# Reshaping a nanobody's interface with Avd

The surface covered by this nanobody was a helical face of Avd, a protein of bacterial diversity-generating retroelements. It mixed acidic side chains with aromatic and aliphatic ones, offering both hydrogen-bond partners and nonpolar area to bury. All structures and outcomes described here were computed, and none was measured in an experiment.

Target sequence: MVELSRMEVRADDVIQYGYIAVKQFPKSEKFVLATRITDTMWELAALISSAIDAQYNSDKIKLMKEADRELRKLRIMVRNSMKLGFLPFKKYEHWSKLNDELGRMIGAWMRQISNRKG

Starting nanobody sequence: QVQLVESGGGSVQAGGSLRLSCAASGYISSIIYMAWFRQAPGKGDERVAVILTDLDVANYADSVKGRFTISQDNAKNTVYLQMNSLKPEDTALYYCASASRGLSRRSFDNWGQGTQVTVSS

Structure prediction before any mutation:
């Protein structure tokens, strides 16, 4: 219940930190990897907001499953940004912490909605 | 606390352009996102563009990508929507909105009155 506002704030944090992080990418990667990362962050946030706004729990769960898939894509790109040398380990570590916390909130919310009995 | 006033709506032929403006006043330091929404008759709201004001970065609905551009002028506390290559399906009431956190519709806590855009074929 209280988790919805925290989850939205964490999604804001992911986007804001993500833009800070990709600013330091090589110029060539700003048109490719950075764009894919930023598109994924916006889609993740849009899915979360749509799930919050949805009327029925079945729609909320469907949208949150999609958000979880987008978050997995984001984790892969963030890890590879560090492995390719575009992102220093300290920034990778902080961004990963934000992503992991958001993932736990998504999972907890889906479990909470799934456990509702009439 | 935050007041939003839209202007720039009107009628154009398909293929034309319009620029909407949204002047913000009041407690504008609380704003994280500014967005343009539209509502066509018999449809729900669609967020067509959003700008993260502190970082000056934007995101768009698929329906308007490449045609619409959201921008801001911090000296005037004004956000713009440049709409190019307009189509009849862009006909809608366009609303400016602001959010201090999150992107859900309920997180947009300040809204303008809207400005009508009509695109004729």
């Amino acid at each position: 219940m209280v988790e919805l506002s925290r989850m939205e704030v964490r999604a804001d944090d992911v986007i804001q930190y993500g833009y800070i992080a990709v600013k330091q990418f090589p110029k060539s990667e700003k048109f490719v990897l950075a764009t894919r990362i930023t598109d994924t962050m916006w889609e993740l946030a849009a899915l979360i907001s749509s799930a919050i706004d949805a009327q029925y729990n079945s729609d909320k769960i469907k949208l949150m499953k999609e958000a979880d898939r987008e978050l997995r894509k984001l984790r892969i790109m963030v890890r590879n940004s560090m492995k390719l040398g575009f992102l220093p380990f300290k920034k990778y570590e902080h961004w990963s912490k934000l992503n992991d916390e958001l993932g736990r909130m998504i999972g907890a919310w889906m479990r909470q909605i799934s456990n509702r009995k009439g | 606390q935050v007041q939003l006033v839209e202007s720039g709506g009107g009628s154009v032929q398909a293929g034309g352009s319009l620029r909407l403006s949204c002047a913000a006043s009041g407690y504008i330091s609380s704003i994280i996102y500014m967005a343009w929404f539209r509502q066509a008759p018999g449809k729900g709201d669609e967020r067509v563009a959003v700008i993260l004001t502190d970082l000056d970065v934007a995101n768009y609905a698929d329906s308007v990508k490449g045609r619409f551009t959201i921008s801001q002028d911090n000296a005037k506390n004004t956000v713009y929507l440049q709409m190019n290559s307009l189509k009849p399906e862009d006909t809608a009431l366009y609303y400016c909105a602001s959010a201090s956190r999150g992107l859900s519709r309920r997180s947009f806590d300040n809204w303008g009155q809207g400005t009508q855009v009509t695109v004729s074929s």

Residues are numbered sequentially along each chain, without an antibody numbering scheme. In the starting model, the binder's CDR3 loop ran past target residues Glu8, Val9, Asp12, Trp42, Ser49, Ile52 and Asp53. CDR1 met the target's Asp12 and Trp42, while CDR2 lay against its Gln16, Tyr19 and Trp42. Each variant was built from, and compared with, the best design so far, called the incumbent.

## 1. R106W

The CDR3 substitution R106W was computed to be strongly unfavorable. The binder's Arg106 had packed against target Ile52, whereas the tryptophan variant could not be docked with confidence. Tryptophan is hydrophobic, but it is also rigid and uncharged, so it may have been a poor replacement for a flexible cation near the target's Asp53.

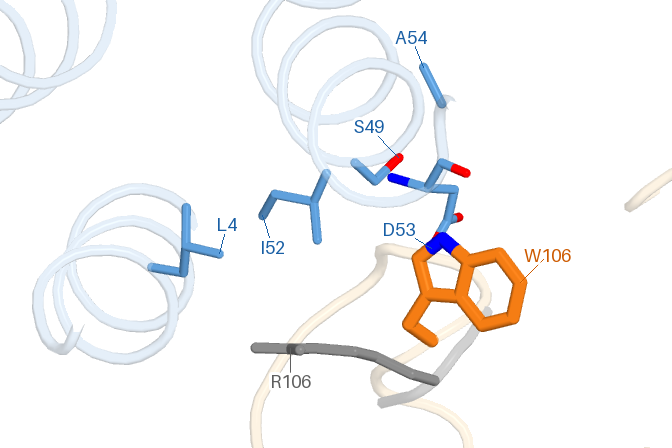
R106W laid onto the earlier pose near target Ile52 and Asp53, with the old side chain in gray, the new one in orange and target residues in blue. In every panel, a dashed line is a polar contact in that particular model; the text goes by what most predictions agree on, which may be fewer bonds.

## 2. N59L

With N59L in CDR2, the modelled interaction became much weaker. The binder's Asn59 had rested on target Trp42, and leucine left no reliable bound arrangement. Although similar in size to asparagine, leucine has no polar group, which suggests that hydrophobicity alone was not enough here.

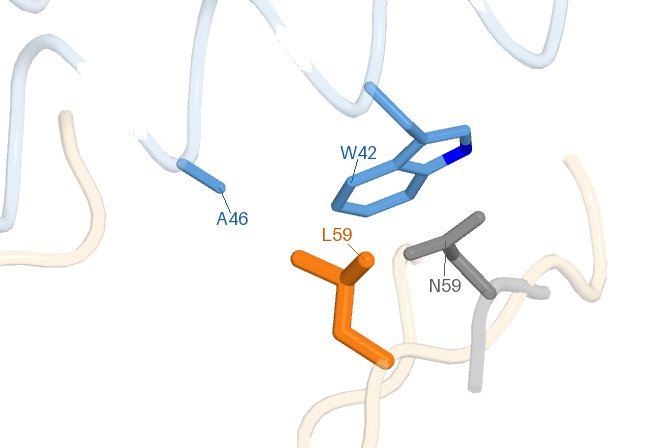
N59L beside target Trp42 and Ala46.

## 3. S104A

S104A, in CDR3, gave a far poorer predicted binder. The binder's Ser104 had hydrogen-bonded to target Glu8 through both backbone and side chain, while packing against target Ser49 and Ile52. Alanine removes only the hydroxyl, yet the complex became uncertain, so the side-chain bond to the carboxylate probably helped anchor the loop.

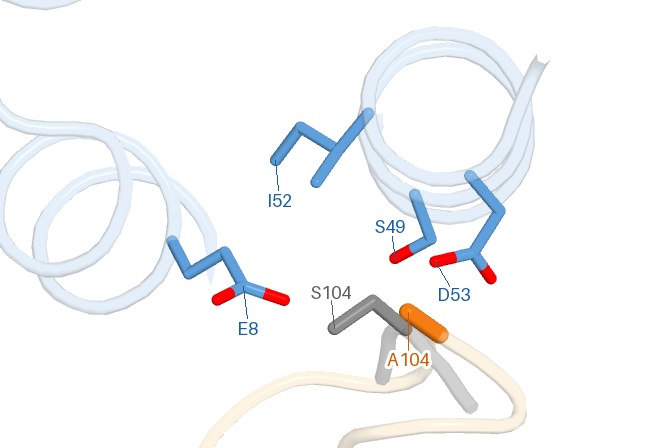
S104A with target Glu8, Ser49, Ile52 and Asp53.

## 4. Y33H

The CDR1 substitution Y33H was expected to reduce affinity sharply. The binder's Tyr33 had hydrogen-bonded to target Asp12 and packed against both that residue and Trp42. No dependable pose emerged with histidine, whose shorter ring may have been unable to do both jobs.

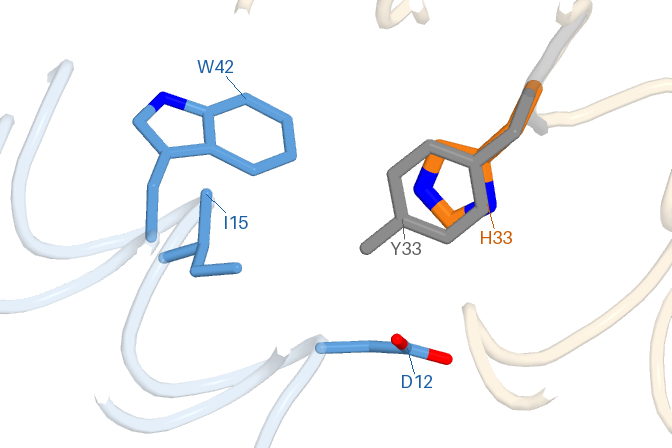
Y33H laid onto the earlier pose, with target Asp12, Ile15 and Trp42.

## 5. L52V, L55D and L103I

Combining L52V and L55D in CDR2 with L103I in CDR3 produced a poorer predicted binder. Previously, the binder's Leu52 had touched target Gln16, and its Leu55 had touched Gln16 and Tyr19. Its Leu103 had packed on target Trp42 and made a backbone hydrogen bond to Glu8.

The variant docked differently. Its Val52 only grazed target Tyr17 and His94, its Asp55 lay against target Lys90, and its Ile103 packed on target Gln16 with a backbone bond to Asp13. The rearrangement could not be assigned to any one substitution.

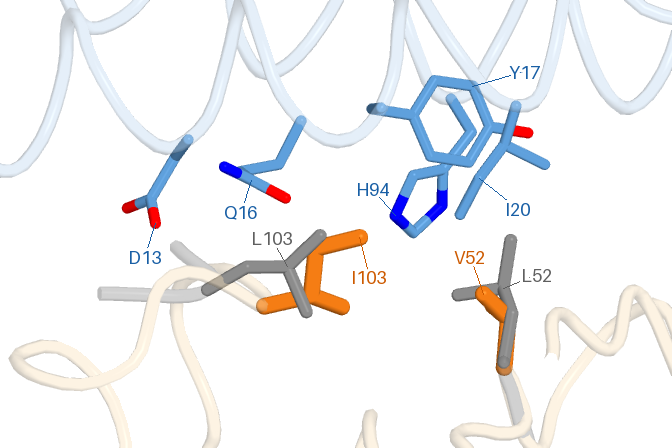
L103I and L52V with the old binder laid onto the new pose, near target Asp13, Gln16, Tyr17 and His94.

## 6. L103S

The modelled interaction weakened greatly with L103S. Serine could in principle have kept the binder's backbone bond to target Glu8, but it lacks the nonpolar bulk that leucine had set against target Trp42. That loss may explain why the variant found no convincing placement.

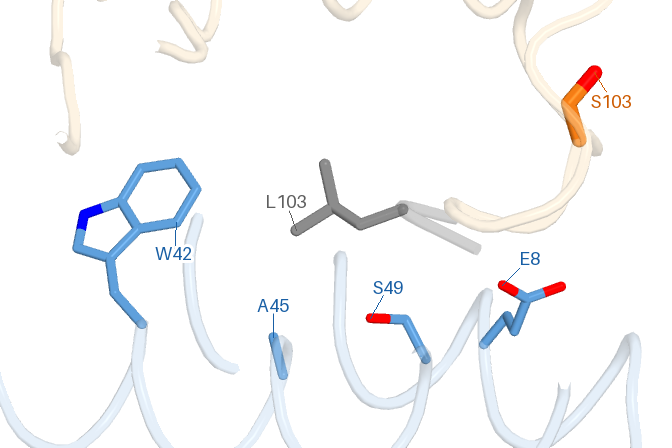
L103S laid onto the earlier pose, among target Glu8, Trp42, Ala45 and Ser49.

## 7. V57A

V57A, in CDR2, was computed to be favorable, and this variant became the incumbent. Valine and alanine both packed against target Tyr19, so the contacts did not explain the gain. Possibly the smaller side chain fitted more comfortably beside the ring.

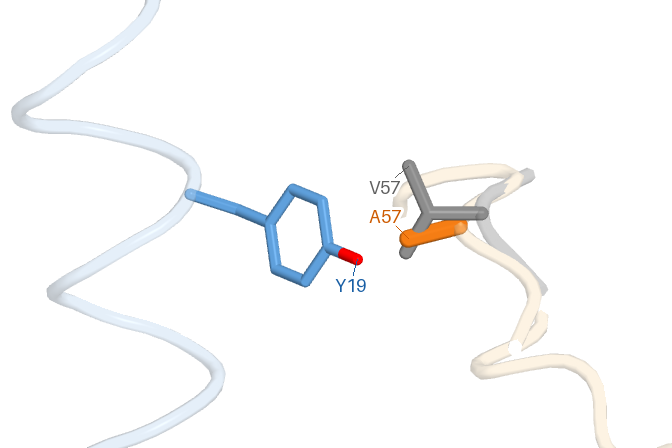
V57A next to target Tyr19.

## 8. Y33F, L55S and A57T

Together, Y33F, L55S and A57T were expected to reduce affinity severely, and the incumbent stayed. Phenylalanine lacked the hydroxyl that the binder's Tyr33 had offered target Asp12. Serine shortened the side chain that had packed on target Gln16, and threonine put a branch back beside target Tyr19. The variant had no trustworthy pose, and any of these changes could have contributed.

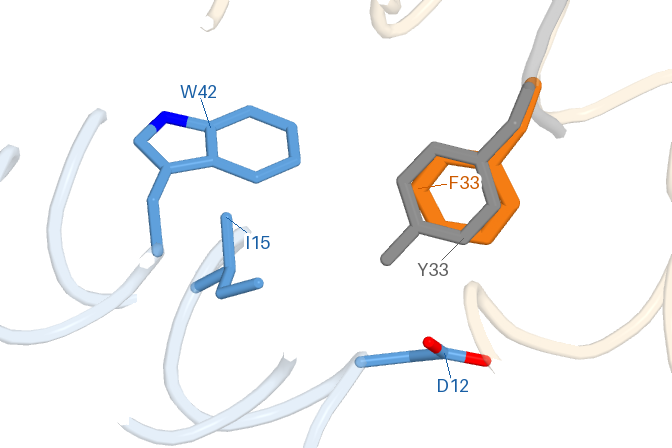
Y33F laid onto the earlier pose, with target Asp12, Ile15 and Trp42.

## 9. S104Y

S104Y proved highly unfavorable in the calculations. In place of the binder serine's hydrogen bonds to target Glu8, no well-defined interface was found. Tyrosine has a hydroxyl but carries it much farther from the backbone. Taken with the alanine variant, this suggested that the position needed a hydroxyl on a short side chain.

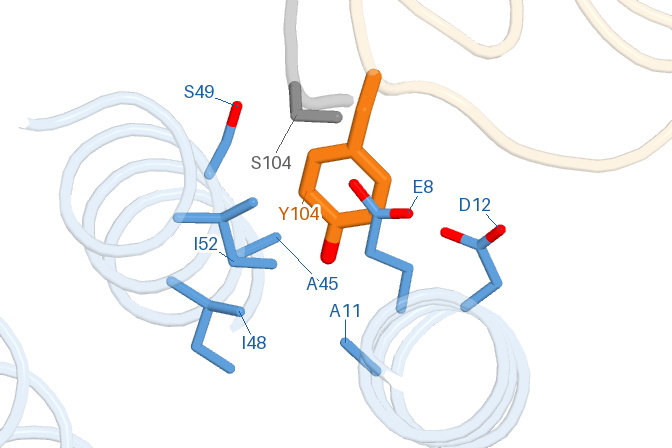
S104Y surrounded by target Glu8, Asp12, Ala45, Ser49 and Ile52.

## 10. L103I

On its own, L103I made a much poorer predicted binder. Isoleucine still packed on target Trp42 and also reached Ala45, but the backbone bond to target Glu8 disappeared, as did the packing of binder Ser104 on target Ile52.

New contacts did not compensate: binder Leu55 touched target Tyr19, and binder Arg106 formed a salt bridge with target Asp53 and a hydrogen bond to the Ile52 backbone. Moving the branch closer to the main chain may have distorted the loop.

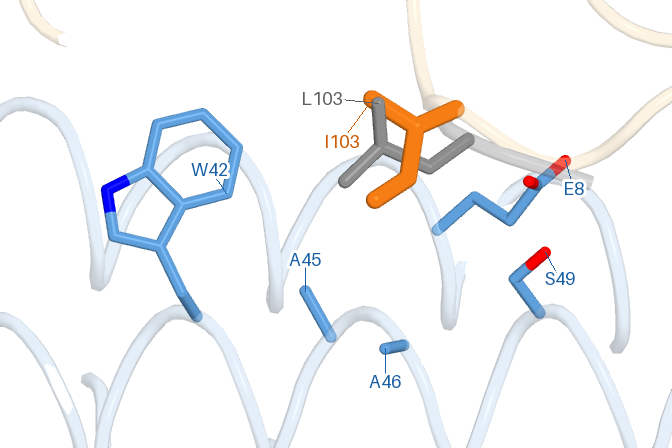
L103I with target Glu8, Trp42 and Ala45.

## 11. Y33W, L52I and A57T

The set Y33W, L52I and A57T greatly weakened the modelled interaction. In the incumbent, Tyr33 had bridged target Asp12 and Trp42, Leu52 had packed on target Gln16 and Trp42, and Ala57 had met target Tyr19. The variant's position on the target was unresolved. A larger ring and added branching may have crowded this patch, though their effects were not separated.

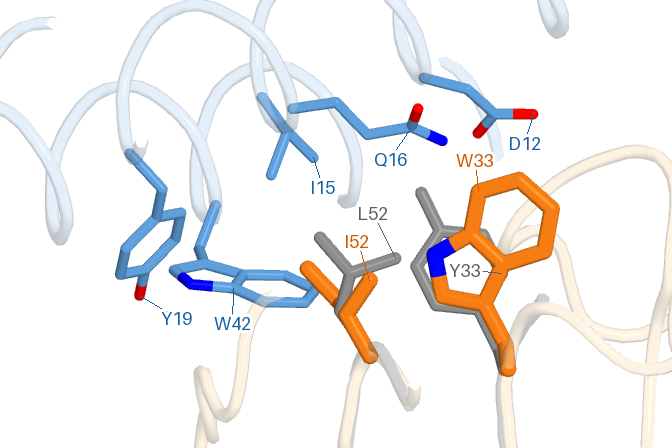
Y33W and L52I laid onto the earlier pose, with target Asp12, Gln16, Tyr19 and Trp42.

## 12. L103F

A steep fall in affinity was predicted for L103F. Phenylalanine kept the backbone bond to target Glu8, but left Trp42 to pack on the target's Glu8, Ala11, Asp12, Ile15 and Ala45.

Binder Arg106 gained a salt bridge with target Asp53. However, the backbone bonds from binder Gly102 to target Asp12 and from binder Arg105 to target Asp53 were lost, along with binder Ser104's contact with target Ile52. The ring seemed to fit only at its neighbors' expense.

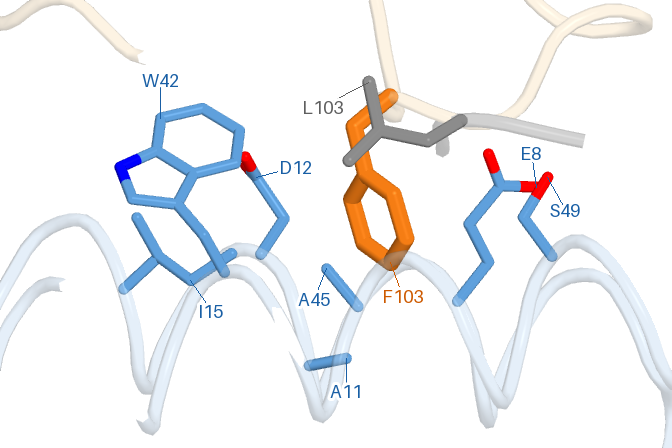
L103F among target Glu8, Ala11, Asp12, Ile15, Trp42 and Ala45.

## 13. L103M

L103M was computed to be very unfavorable. Methionine preserved the backbone bond to target Glu8 and the packing on Trp42, and it added the target's Ala45 and Ala46. Binder Leu55 also touched target Tyr19. These contacts did not account for the result. Since smaller, differently branched, aromatic and flexible replacements had all fared badly, leucine's particular shape appeared to matter.

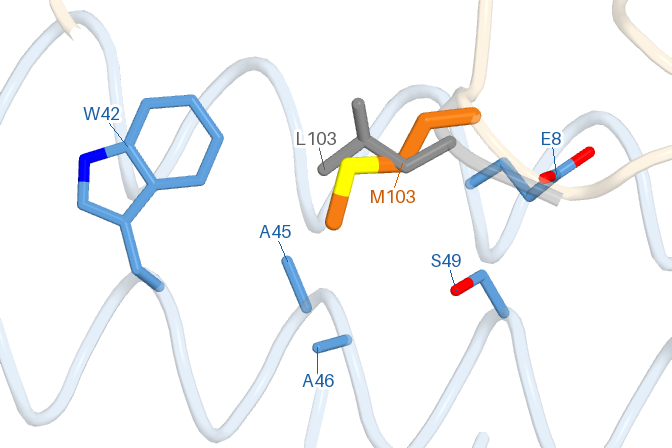
L103M with target Glu8, Trp42, Ala45 and Ala46.

## 14. I32F

The CDR1 substitution I32F was expected to enhance affinity, and it joined V57A in the incumbent. The binder's Ile32 had only brushed target Gln16, whereas phenylalanine packed against both Gln16 and Asp12.

In CDR3, binder Arg101 gained salt bridges with target Asp12 and Asp13 and a hydrogen bond to the Val9 backbone. The ring probably filled underused space and may also have helped position that arginine.

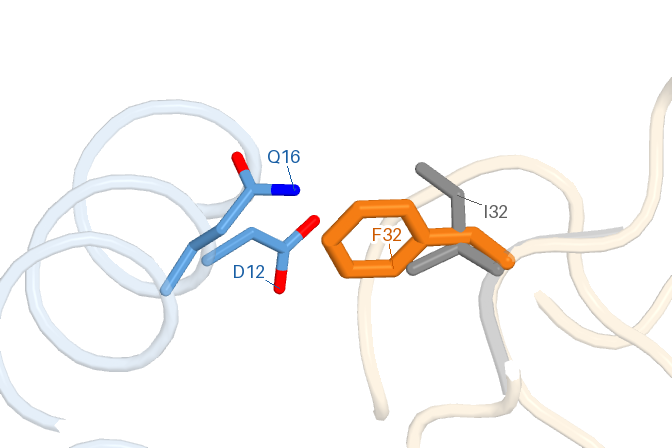
I32F beside target Asp12 and Gln16.

## 15. D54K, L55F and N59Y

With D54K, L55F and N59Y in CDR2, the modelled interaction grew stronger, and all were carried into the incumbent. The binder's Asp54 had made no stable contact and lysine only skimmed target Gln16, although a positive charge might suit this acidic face. Binder Phe55 extended leucine's packing on target Gln16 to Tyr19 and Ile20. Binder Tyr59 kept asparagine's contact with target Trp42, added Ala46 and hydrogen-bonded to Glu43, combining packing with a polar group that leucine had lacked.

Elsewhere, the binder's framework Arg47 gained a hydrogen bond to target Ser49, and its Leu52 packed on target Tyr19 and Trp42. Broader coverage was a plausible reason for the gain, but no substitution could be credited alone.

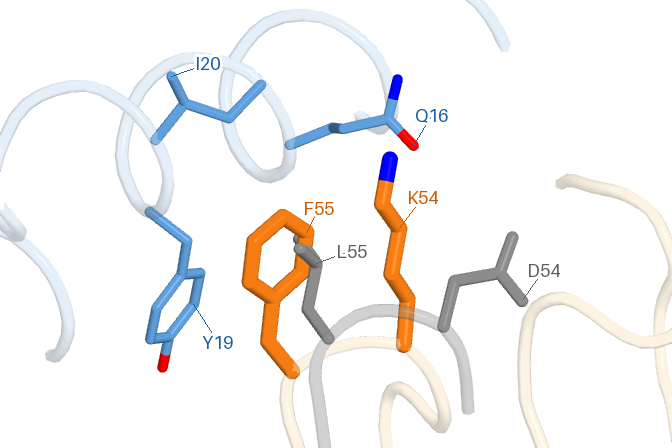
L55F and D54K near target Gln16, Tyr19 and Ile20.

## 16. R101Y

R101Y, in CDR3, yielded a far poorer predicted binder and was not kept. The binder's Arg101 had packed on target Val9 and Asp12, hydrogen-bonded to the Val9 backbone and paired with the charge of Asp13. Tyrosine made no lasting target contact, the pose shifted, and binder Leu103 lost its backbone bond to target Glu8. Arginine's reach and charge had probably helped hold the loop in place.

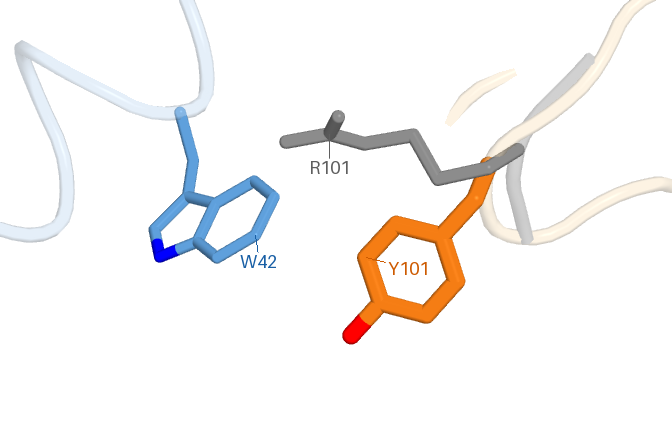
R101Y with the old binder laid onto the new pose, shown with target Trp42.

## What this target wants from a binder

The best design overall was variant 15, carrying I32F, D54K, L55F, V57A and N59Y. It was a far better predicted binder than the starting nanobody, with a confidently modelled interface.

Final nanobody sequence: QVQLVESGGGSVQAGGSLRLSCAASGYISSIFYMAWFRQAPGKGDERVAVILTKFDAAYYADSVKGRFTISQDNAKNTVYLQMNSLKPEDTALYYCASASRGLSRRSFDNWGQGTQVTVSS

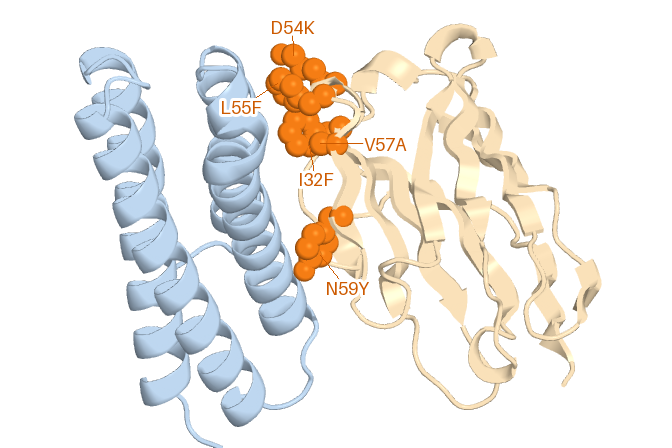
The final complex, with the target in pale blue, the binder in pale orange and side chains that differ from the start as orange spheres.

The predictions favored keeping the binder's original core. That meant a long cation at 101 for target Asp13, leucine at 103 against target Trp42, a short hydroxyl-bearing side chain at 104 for target Glu8, and tyrosine at 33 between target Asp12 and Trp42. Backbone hydrogen bonds from binder positions 102 to 105 tied CDR3 to the target's carboxylates.

Around that core, the models preferred an aromatic ring at binder position 32 against target Asp12 and Gln16, and a small residue at 57 beside target Tyr19. Phenylalanine at 55, reaching target Tyr19 and Ile20, and tyrosine at 59, reaching target Trp42 and Glu43, were supported only as a group with Lys54.

The calculations argued against replacing the binder's Arg101 or Arg106 with aromatics, placing leucine at 59, or altering Tyr33, Leu103 or Ser104, even conservatively. Extra contacts within CDR3 did not by themselves improve predicted affinity, and the computed gains all came from substitutions in CDR1 and CDR2.